Q: The target is a bacterial 2-iminobutanoate/2-iminopropanoate deaminase: MEGASIERQTELVLEQMKLCLETVGSSLDDVLKSNVYCTSVDKFAAVNAVYSRYFPSDPPARIFVCVPAWPGPFDIEIDCVAAA

The starting nanobody is: QVQLVESGGGLVQAGGSLRLSCAASGRTSGILYIGWFRQAQGKEREFVATIARKTGKTYYTNSVKGRFTISRDDATNTVYLQMNSLKPEDTAIYYCAAMVRVTPRGPYDQGLYDYWGQGTQVTVSS

This is the structural model for those sequences.
């Protein structure tokens, strides 16, 4: 996991988020707002390129936040609010 | 705003059963999970069980699997925790909590639950 690119980490996070949305009866299309947390501003472009593939037409409102660390194994984390 | 009211706590002997209830009111349409956390004296609050409101998917911490059952009644916006085969180690204040956000980490982290009840004491005597 530590050796994975930020692009690959973003894909893994978004795929898992997609599954979690399905578990609550929602979907990526129902996302109203997303918060993207990353450990470095330098990674924004790479994260955004992957993120855009998951929200191609009507992206939700998004906040990108640079944080020094969090408890997870990745350099990126995403949470969202979705219509249920 | 969401308000959560727990009930059903009390004193019970080891091996006994209790049923906790959590009634949700207010602006409940955005709630994705309603679940239970517990805090024993001198310990950190820990995840117990949660249920996805829309799909009914359930999650349990390992120490309660097979003994506790979480269920829901959508008509009354109420979630139940049936606690069977209770042990002294289950003694704690039990808190109902509601999660309105989705994260890839799933519904286990108390920091993802934005609304909390006041708690109900469960005491299991030997």
């Amino acid at each position: 996991m530590e050796g994975a690119s930020i692009e690959r980490q973003t894909e893994l996070v978004l795929e898992q988020m997609k599954l979690c949305l399905e578990t609550v009866g929602s979907s990526l299309d129902d996302v109203l707002k997303s918060n993207v947390y990353c450990t470095s501003v330098d990674k924004f472009a790479a994260v955004n390129a992957v993120y855009s593939r998951y929200f191609p037409s009507d992206p939700p409102a998004r906040i990108f936040v640079c944080v020094p660390a969090w408890p997870g194994p990745f350099d990126i984390e995403i949470d969202c609010v979705a219509a249920a | 705003q969401v308000q959560l009211v727990e009930s059903g706590g009390g004193l019970v002997q080891a091996g006994g059963s209790l049923r906790l209830s959590c009634a949700a009111s207010g602006r409940t349409s955005g709630i994705l999970y309603i679940g239970w956390f517990r805090q024993a004296q001198g310990k950190e609050r820990e995840f117990v069980a949660t249920i996805a409101r829309k799909t009914g998917k359930t999650y349990y911490t390992n120490s309660v699997k097979g003994r506790f059952t979480i269920s829901r009644d959508d008509a009354t916006n109420t979630v139940y925790l049936q606690m069977n085969s209770l042990k002294p180690e289950d003694t704690a204040i039990y808190y109902c909590a509601a999660m309105v956000r989705v994260t890839p980490r799933g519904p286990y982290d108390q920091g993802l639950y934005d609304y909390w009840g006041q708690g109900t004491q469960v005491t299991v005597s030997s």

How does it sit?

A: Its CDR3 loop spans a target helix and strand. Val102 nestles against the target's Met17, Cys20, Leu21 and Cys80, while Arg101 and Arg105 form salt bridges with target Asp79 and Glu77. CDR1 and CDR2 cover the helix end at Thr23 and Val24. Numbering is sequential along each chain, not an antibody scheme. All structures and outcomes here are predicted, not measured.

Q: Round one changes the nanobody's Ala52 to Val, Thr55 to Trp, Val102 to Ala and Gly106 to Ile. The first two touch the helix end, Val102 fills its hydrophobic patch, and Gly106 grazes target Cys20. What happens?

A: It ranks worse, with no reliable pose. Lost packing or crowding could be responsible.

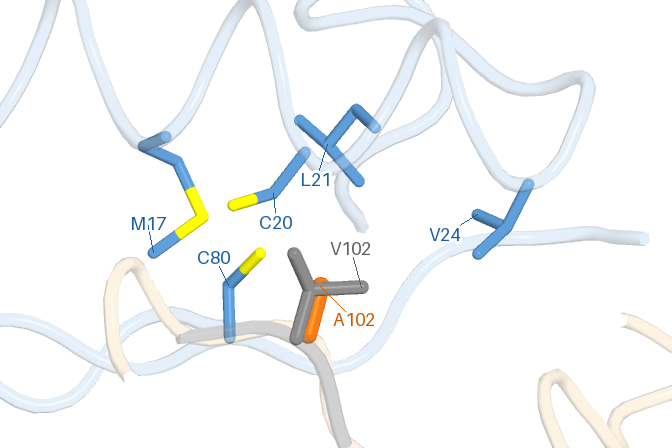
Val102 to Ala near target Met17, Cys20 and Leu21, with the old side chain gray, the new orange and the target blue. Here and below, any dashes link polar atoms that lie close in one sampled model; the text counts only contacts that most of the models share.

Q: Round two makes Leu32 to Ala and Tyr33 to Phe, both on target Val24; Thr103 to Ser, at a hydrogen bond to target Glu77; and Pro104 to Ala, on target Val13, Gln16 and Met17.

A: Predicted affinity is about unchanged. Ser103 loses the hydrogen bond, but the others keep their partners, which may suffice.

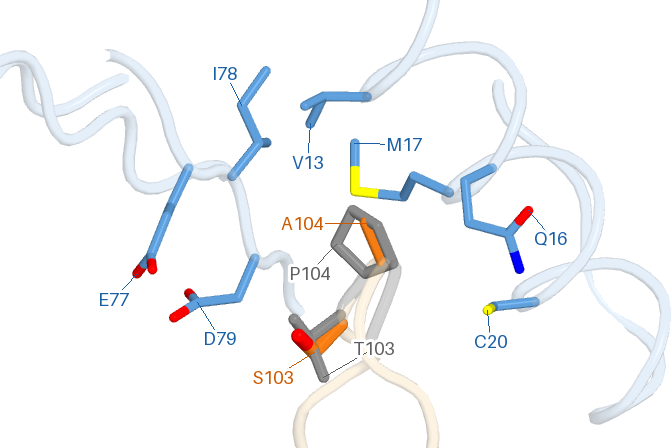
Pro104 to Ala and Thr103 to Ser near target Gln16 and Glu77.

Q: Round three tries Leu32 to Gly and Tyr33 to Arg on target Val24, Val102 to Leu in the patch, and Arg105 to Lys opposite target Glu77.

A: This is a poorer predicted binder, without a settled pose. Stripping hydrophobic cover from Val24 may contribute.

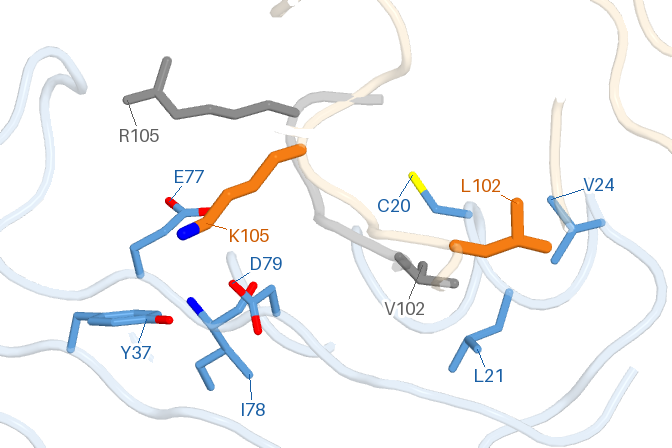
Val102 to Leu and Arg105 to Lys, overlaid on the earlier pose near target Leu21 and Glu77.

Q: Round four takes Leu32 to Met, on target Val24, and Pro104 to Gln, on the helix.

A: It ranks better and becomes the incumbent. Met32 additionally reaches target Ala82. Gln104 lies against target Val13, Gln16 and Glu77, and both it and Thr103 hydrogen-bond to the backbone of target Ile78. The amide plausibly ties the loop to the strand, though neither mutation is tested alone.

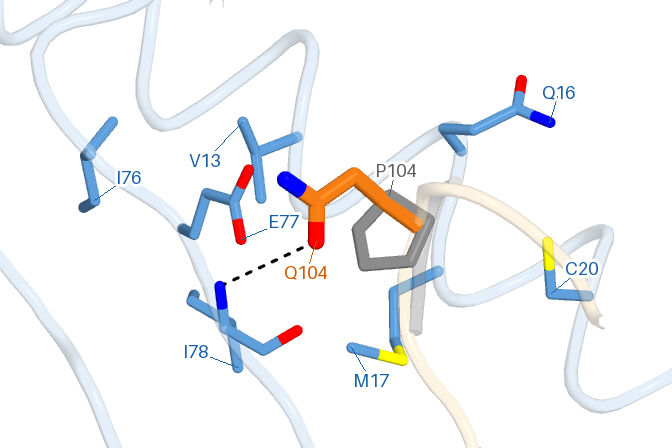
Pro104 to Gln near target Val13, Gln16 and Ile78.

Q: Round five changes that Gln104 to Tyr, with Tyr33 to Asp on target Val24, Arg101 to Val at its salt bridge, and Gly106 to Val beside target Cys20.

A: The predicted effect is strongly negative. No dependable pose emerges, so blaming lost polar contacts is conjecture.

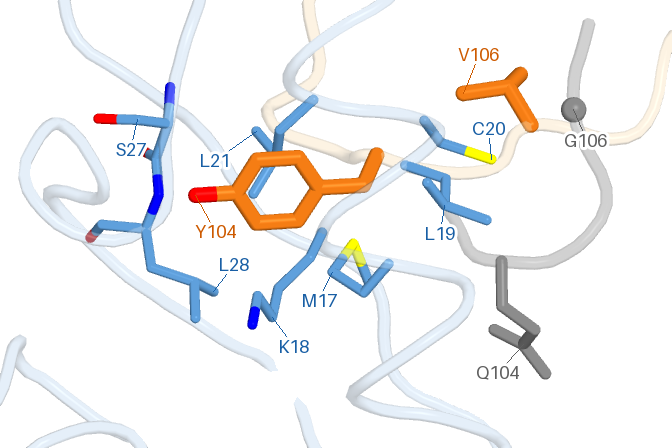
Gln104 to Tyr and Gly106 to Val, overlaid on the earlier pose near target Met17 and Cys20.

Q: Round six replaces both partners of target Ile78, Thr103 to Tyr and Gln104 to Ile, adding Lys57 to Leu on target Thr23 and the noncontacting Gly30 to Ile.

A: It ranks far worse and cannot be placed confidently. Isoleucine lacks glutamine's hydrogen-bonding side chain, which may matter.

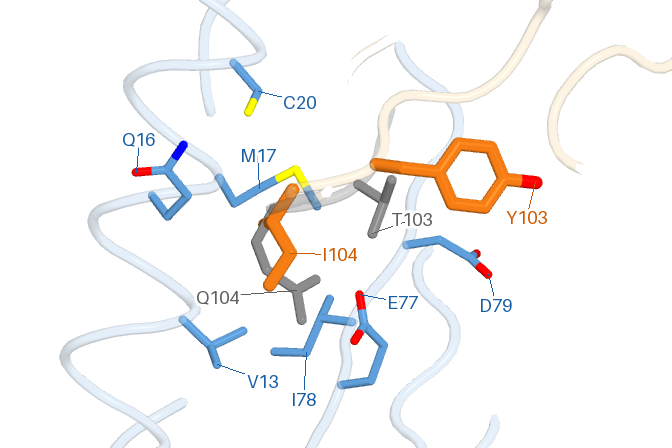
Gln104 to Ile and Thr103 to Tyr near target Ile78 and Asp79.

Q: Round seven alters three strand contacts: Arg101 to Phe, Val102 to Ile and Thr103 to Pro. It also has Tyr59 to Ala, at the fringe of target Thr23.

A: These are expected to reduce affinity sharply. The pose is uncertain, but phenylalanine cannot form a salt bridge, and proline may distort the loop.

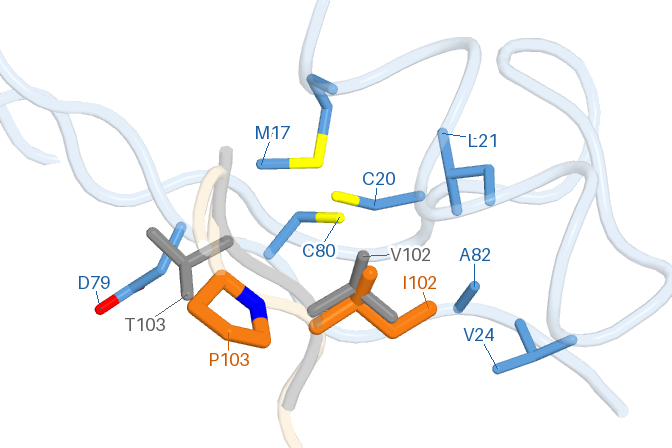
Val102 to Ile and Thr103 to Pro near target Leu21 and Cys80.

Q: Round eight has Tyr33 to Asn on target Val24 and Arg105 to Pro on target Glu77, plus Tyr59 to Glu and Val100 to Leu, which skim target Thr23 and Val81.

A: The set is predicted to destabilize the complex greatly, leaving no clear pose. Losing aromatic packing and a charge pair could explain it.

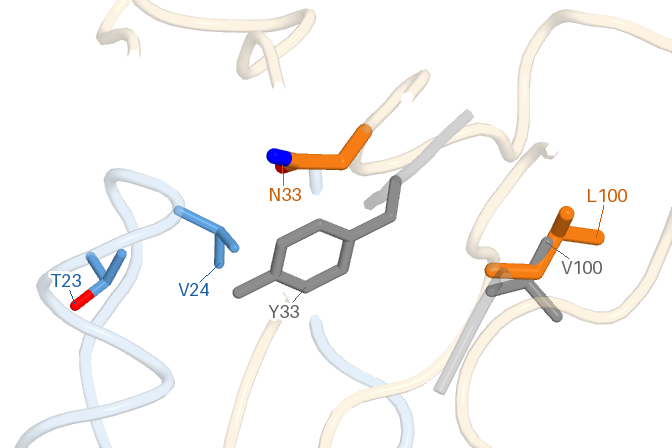
Tyr33 to Asn and Val100 to Leu, with target Thr23 and Val24.

Q: Round nine combines Lys57 to Arg on target Thr23, Arg101 to Tyr on target Asp79, Val102 to Met in the patch, and Gly106 to Ala beside it.

A: It ranks far worse, again lacking a trustworthy pose. The missing salt bridge is one suspect.

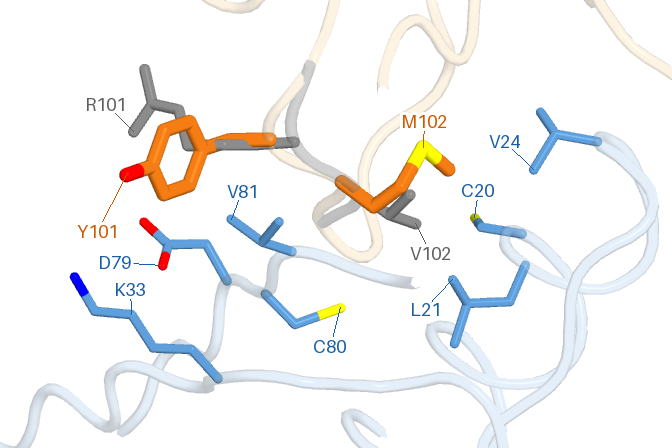
Val102 to Met and Arg101 to Tyr near target Leu21 and Asp79.

Q: What about round ten, Gln104 to Val and Arg105 to Asn, the partners of target Ile78 and Glu77?

A: The predicted effect is negative. Val104 touches target Gln16 and Met17, Asn105 has no lasting contact, and the Ile78 hydrogen bonds vanish. Helix packing apparently cannot replace the hold on the strand.

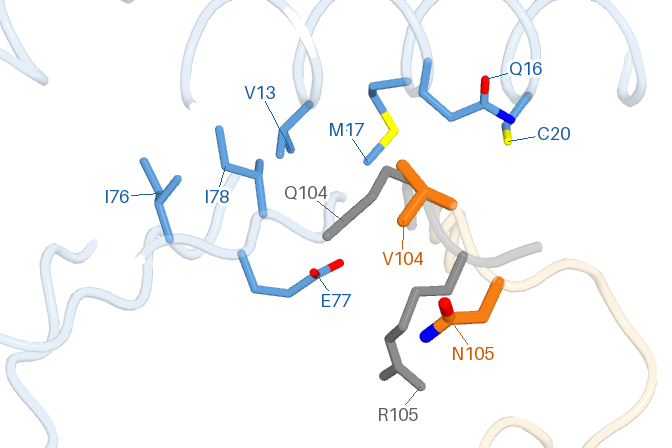
Gln104 to Val and Arg105 to Asn near target Glu77 and Ile78.

Q: Round eleven makes Lys57 to Ile, on target Thr23, and Thr103 to Ser, on target Ile78 and Asp79.

A: The pair is expected to enhance affinity and joins the incumbent. Ile57 stays on Thr23. Ser103 only brushes the target, while Gln104 gains a backbone-to-backbone hydrogen bond with Ile78. A smaller neighbor may let it settle, or isoleucine may suit Thr23's methyl group.

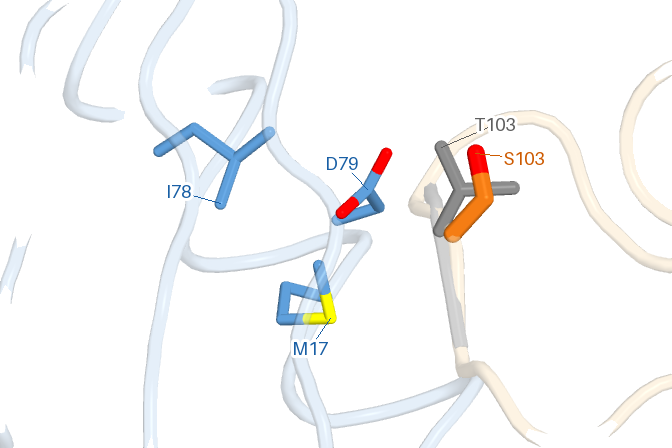
Thr103 to Ser near target Met17, Ile78 and Asp79.

Q: Round twelve tries Arg53 to Trp, marginally touching target Ala84, and Val100 to Thr, currently without a steady partner.

A: It ranks about level, so the incumbent stays. Trp53 makes no steady contact and Thr100 just grazes target Val81, suggesting both are peripheral.

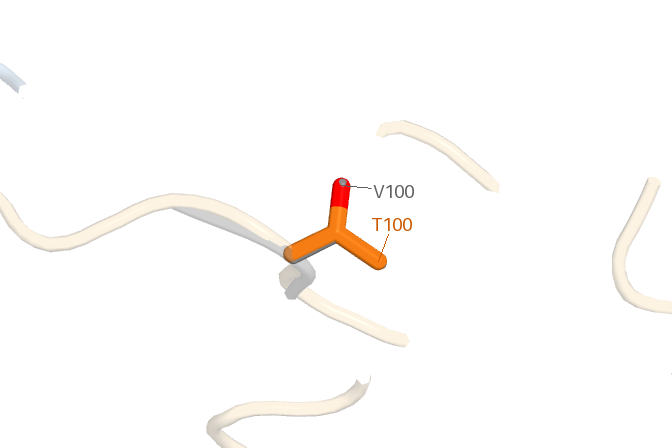
Val100 to Thr, with no target residue close enough to draw.

Q: Round thirteen changes Ile57 to Phe on target Thr23 and Gln104 to Lys at target Ile78.

A: It is a poorer predicted binder. Phe57 keeps its partner. Lys104 gains target Phe74 and a salt bridge to target Glu77 but loses both Ile78 hydrogen bonds, and packing thins elsewhere. The added charge seemingly cannot compensate.

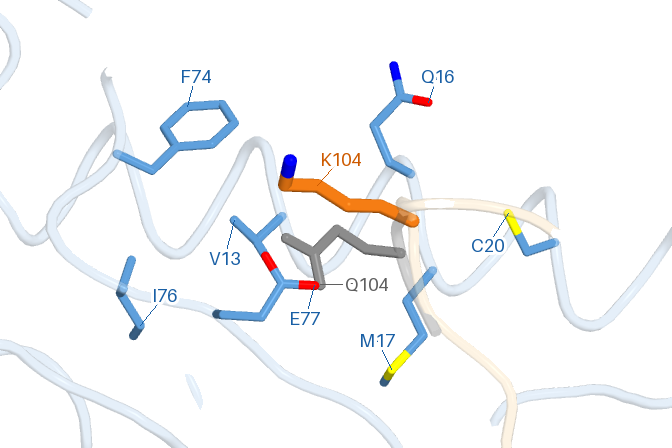
Gln104 to Lys near target Phe74 and Glu77.

Q: Round fourteen makes Lys54 to Ala, where lysine now hydrogen-bonds to target Ala84's backbone, and the noncontacting Gly111 to Asp.

A: The ranking hardly moves, and neither is kept. Ala54 skims target Val24 and Met32 picks up Ala84, so that bond looks dispensable.

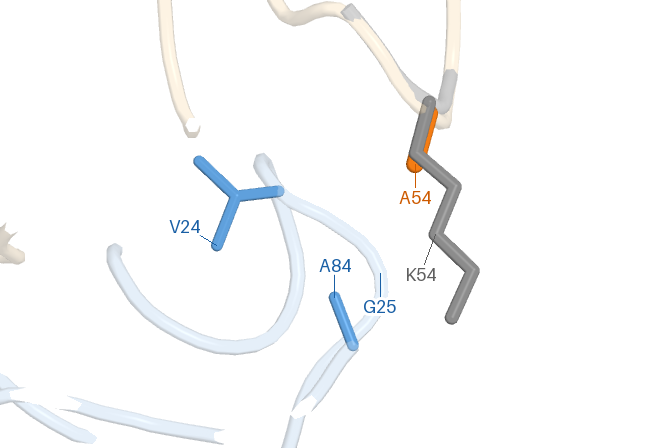
Lys54 to Ala near target Val24, Gly25 and Ala84.

Q: Round fifteen pairs Ser29 to Ile, at the edge of target Ala84, with Arg101 to Trp, at the bridge to target Asp79.

A: It ranks far worse. Ile29 remains marginal, Trp101 rests on target Cys80 and Val81, and Ser103 hydrogen-bonds to Asp79. The lost salt bridge is the likeliest cause.

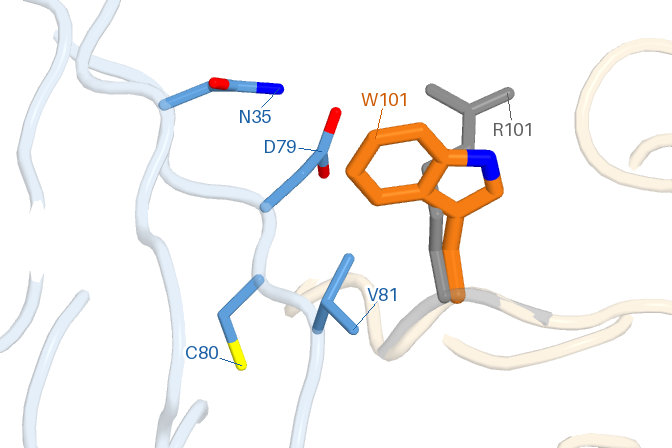
Arg101 to Trp near target Asp79, Cys80 and Val81.

Q: Round sixteen has Ser29 to Asn, beside target Ala84, and Ile57 to Val, on target Thr23.

A: The predicted effect is neutral, leaving the incumbent in place. Both contacts persist, and valine probably packs much like isoleucine.

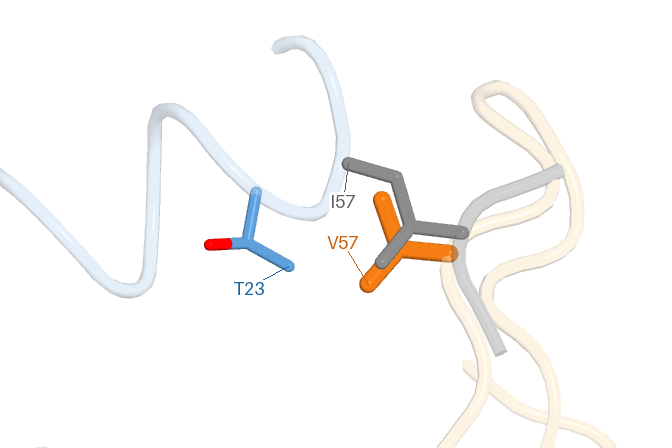
Ile57 to Val beside target Thr23.

Q: Round seventeen takes Met32 to Phe, on target Val24 and Ala82, and Gln104 to Pro, at target Ile78.

A: This is predicted to destabilize the complex. Phe32 adds target Ala84, but Pro104 touches only target Gln16 and Met17. Losing the strand hydrogen bonds and some packing elsewhere probably outweighs that gain.

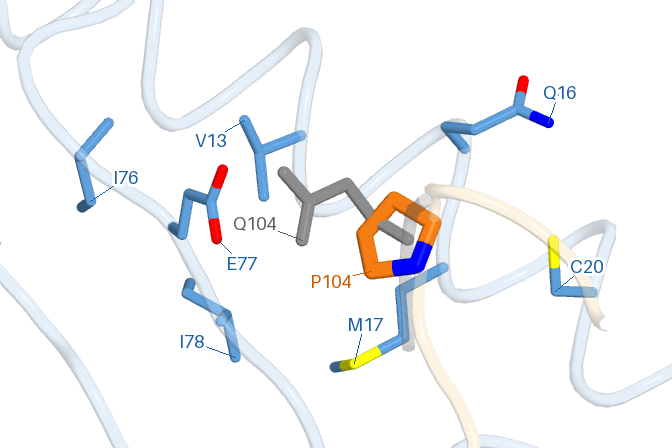
Gln104 to Pro near target Gln16, Met17 and Ile78.

Q: Round eighteen changes Tyr59 to Arg, now resting on target Thr23, plus three positions without steady contacts: Gly30 to Ser, Asp109 to Gly and Gly111 to Asp.

A: It is a better predicted binder and becomes the incumbent. Arg59 scarcely reaches Thr23 and the others remain unengaged, so the contacts do not explain the gain.

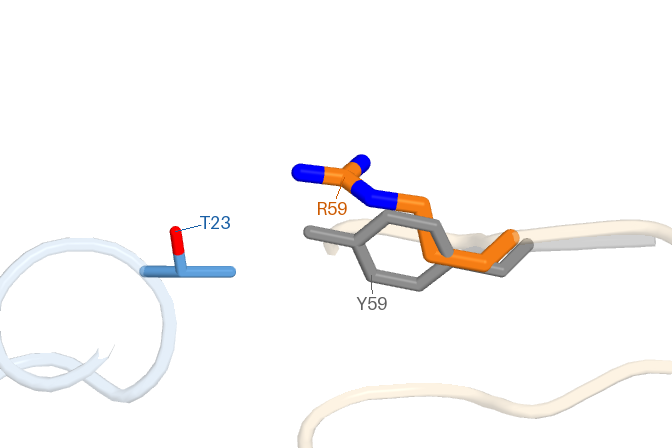
Tyr59 to Arg beside target Thr23.

Q: Which design ranks best overall?

A: That one, carrying the mutations of rounds four, eleven and eighteen: QVQLVESGGGLVQAGGSLRLSCAASGRTSSIMYIGWFRQAQGKEREFVATIARKTGITRYTNSVKGRFTISRDDATNTVYLQMNSLKPEDTAIYYCAAMVRVSQRGPYGQDLYDYWGQGTQVTVSS

It ranks far better than the start, with moderate confidence in its predicted interface.

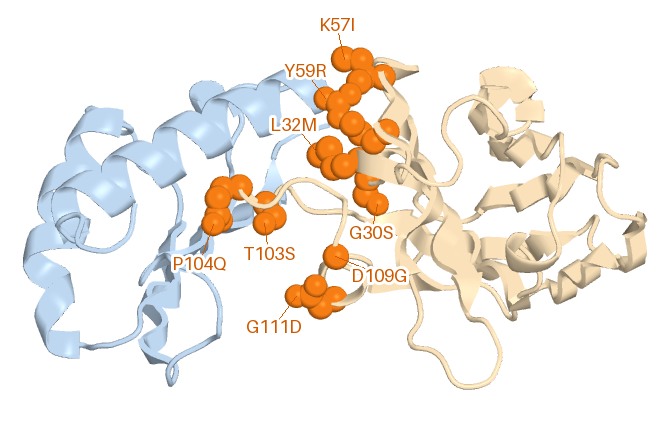
The final complex, target pale blue and binder pale orange, with side chains changed from the start as orange spheres.

Q: What does this target want from a binder?

A: The predictions favor a CDR3 that grips the strand: arginines at 101 and 105 for target Asp79 and Glu77, glutamine at 104 for target Ile78's backbone, and a compact valine at 102 that packs against the helix while pairing backbones with target Cys80. Serine fits at 103. Around target Thr23 and Val24, they favor hydrophobic cover from Met32, Tyr33, Ala52 and Ile57, with a hydrogen bond from Thr55.

They disfavor trading the strand's polar contacts for hydrophobic bulk, or the aromatic ring at 33 for a charged or small polar side chain. Every variant replacing Arg101, Val102, Gln104 or Arg105 ranks worse, though always alongside other mutations.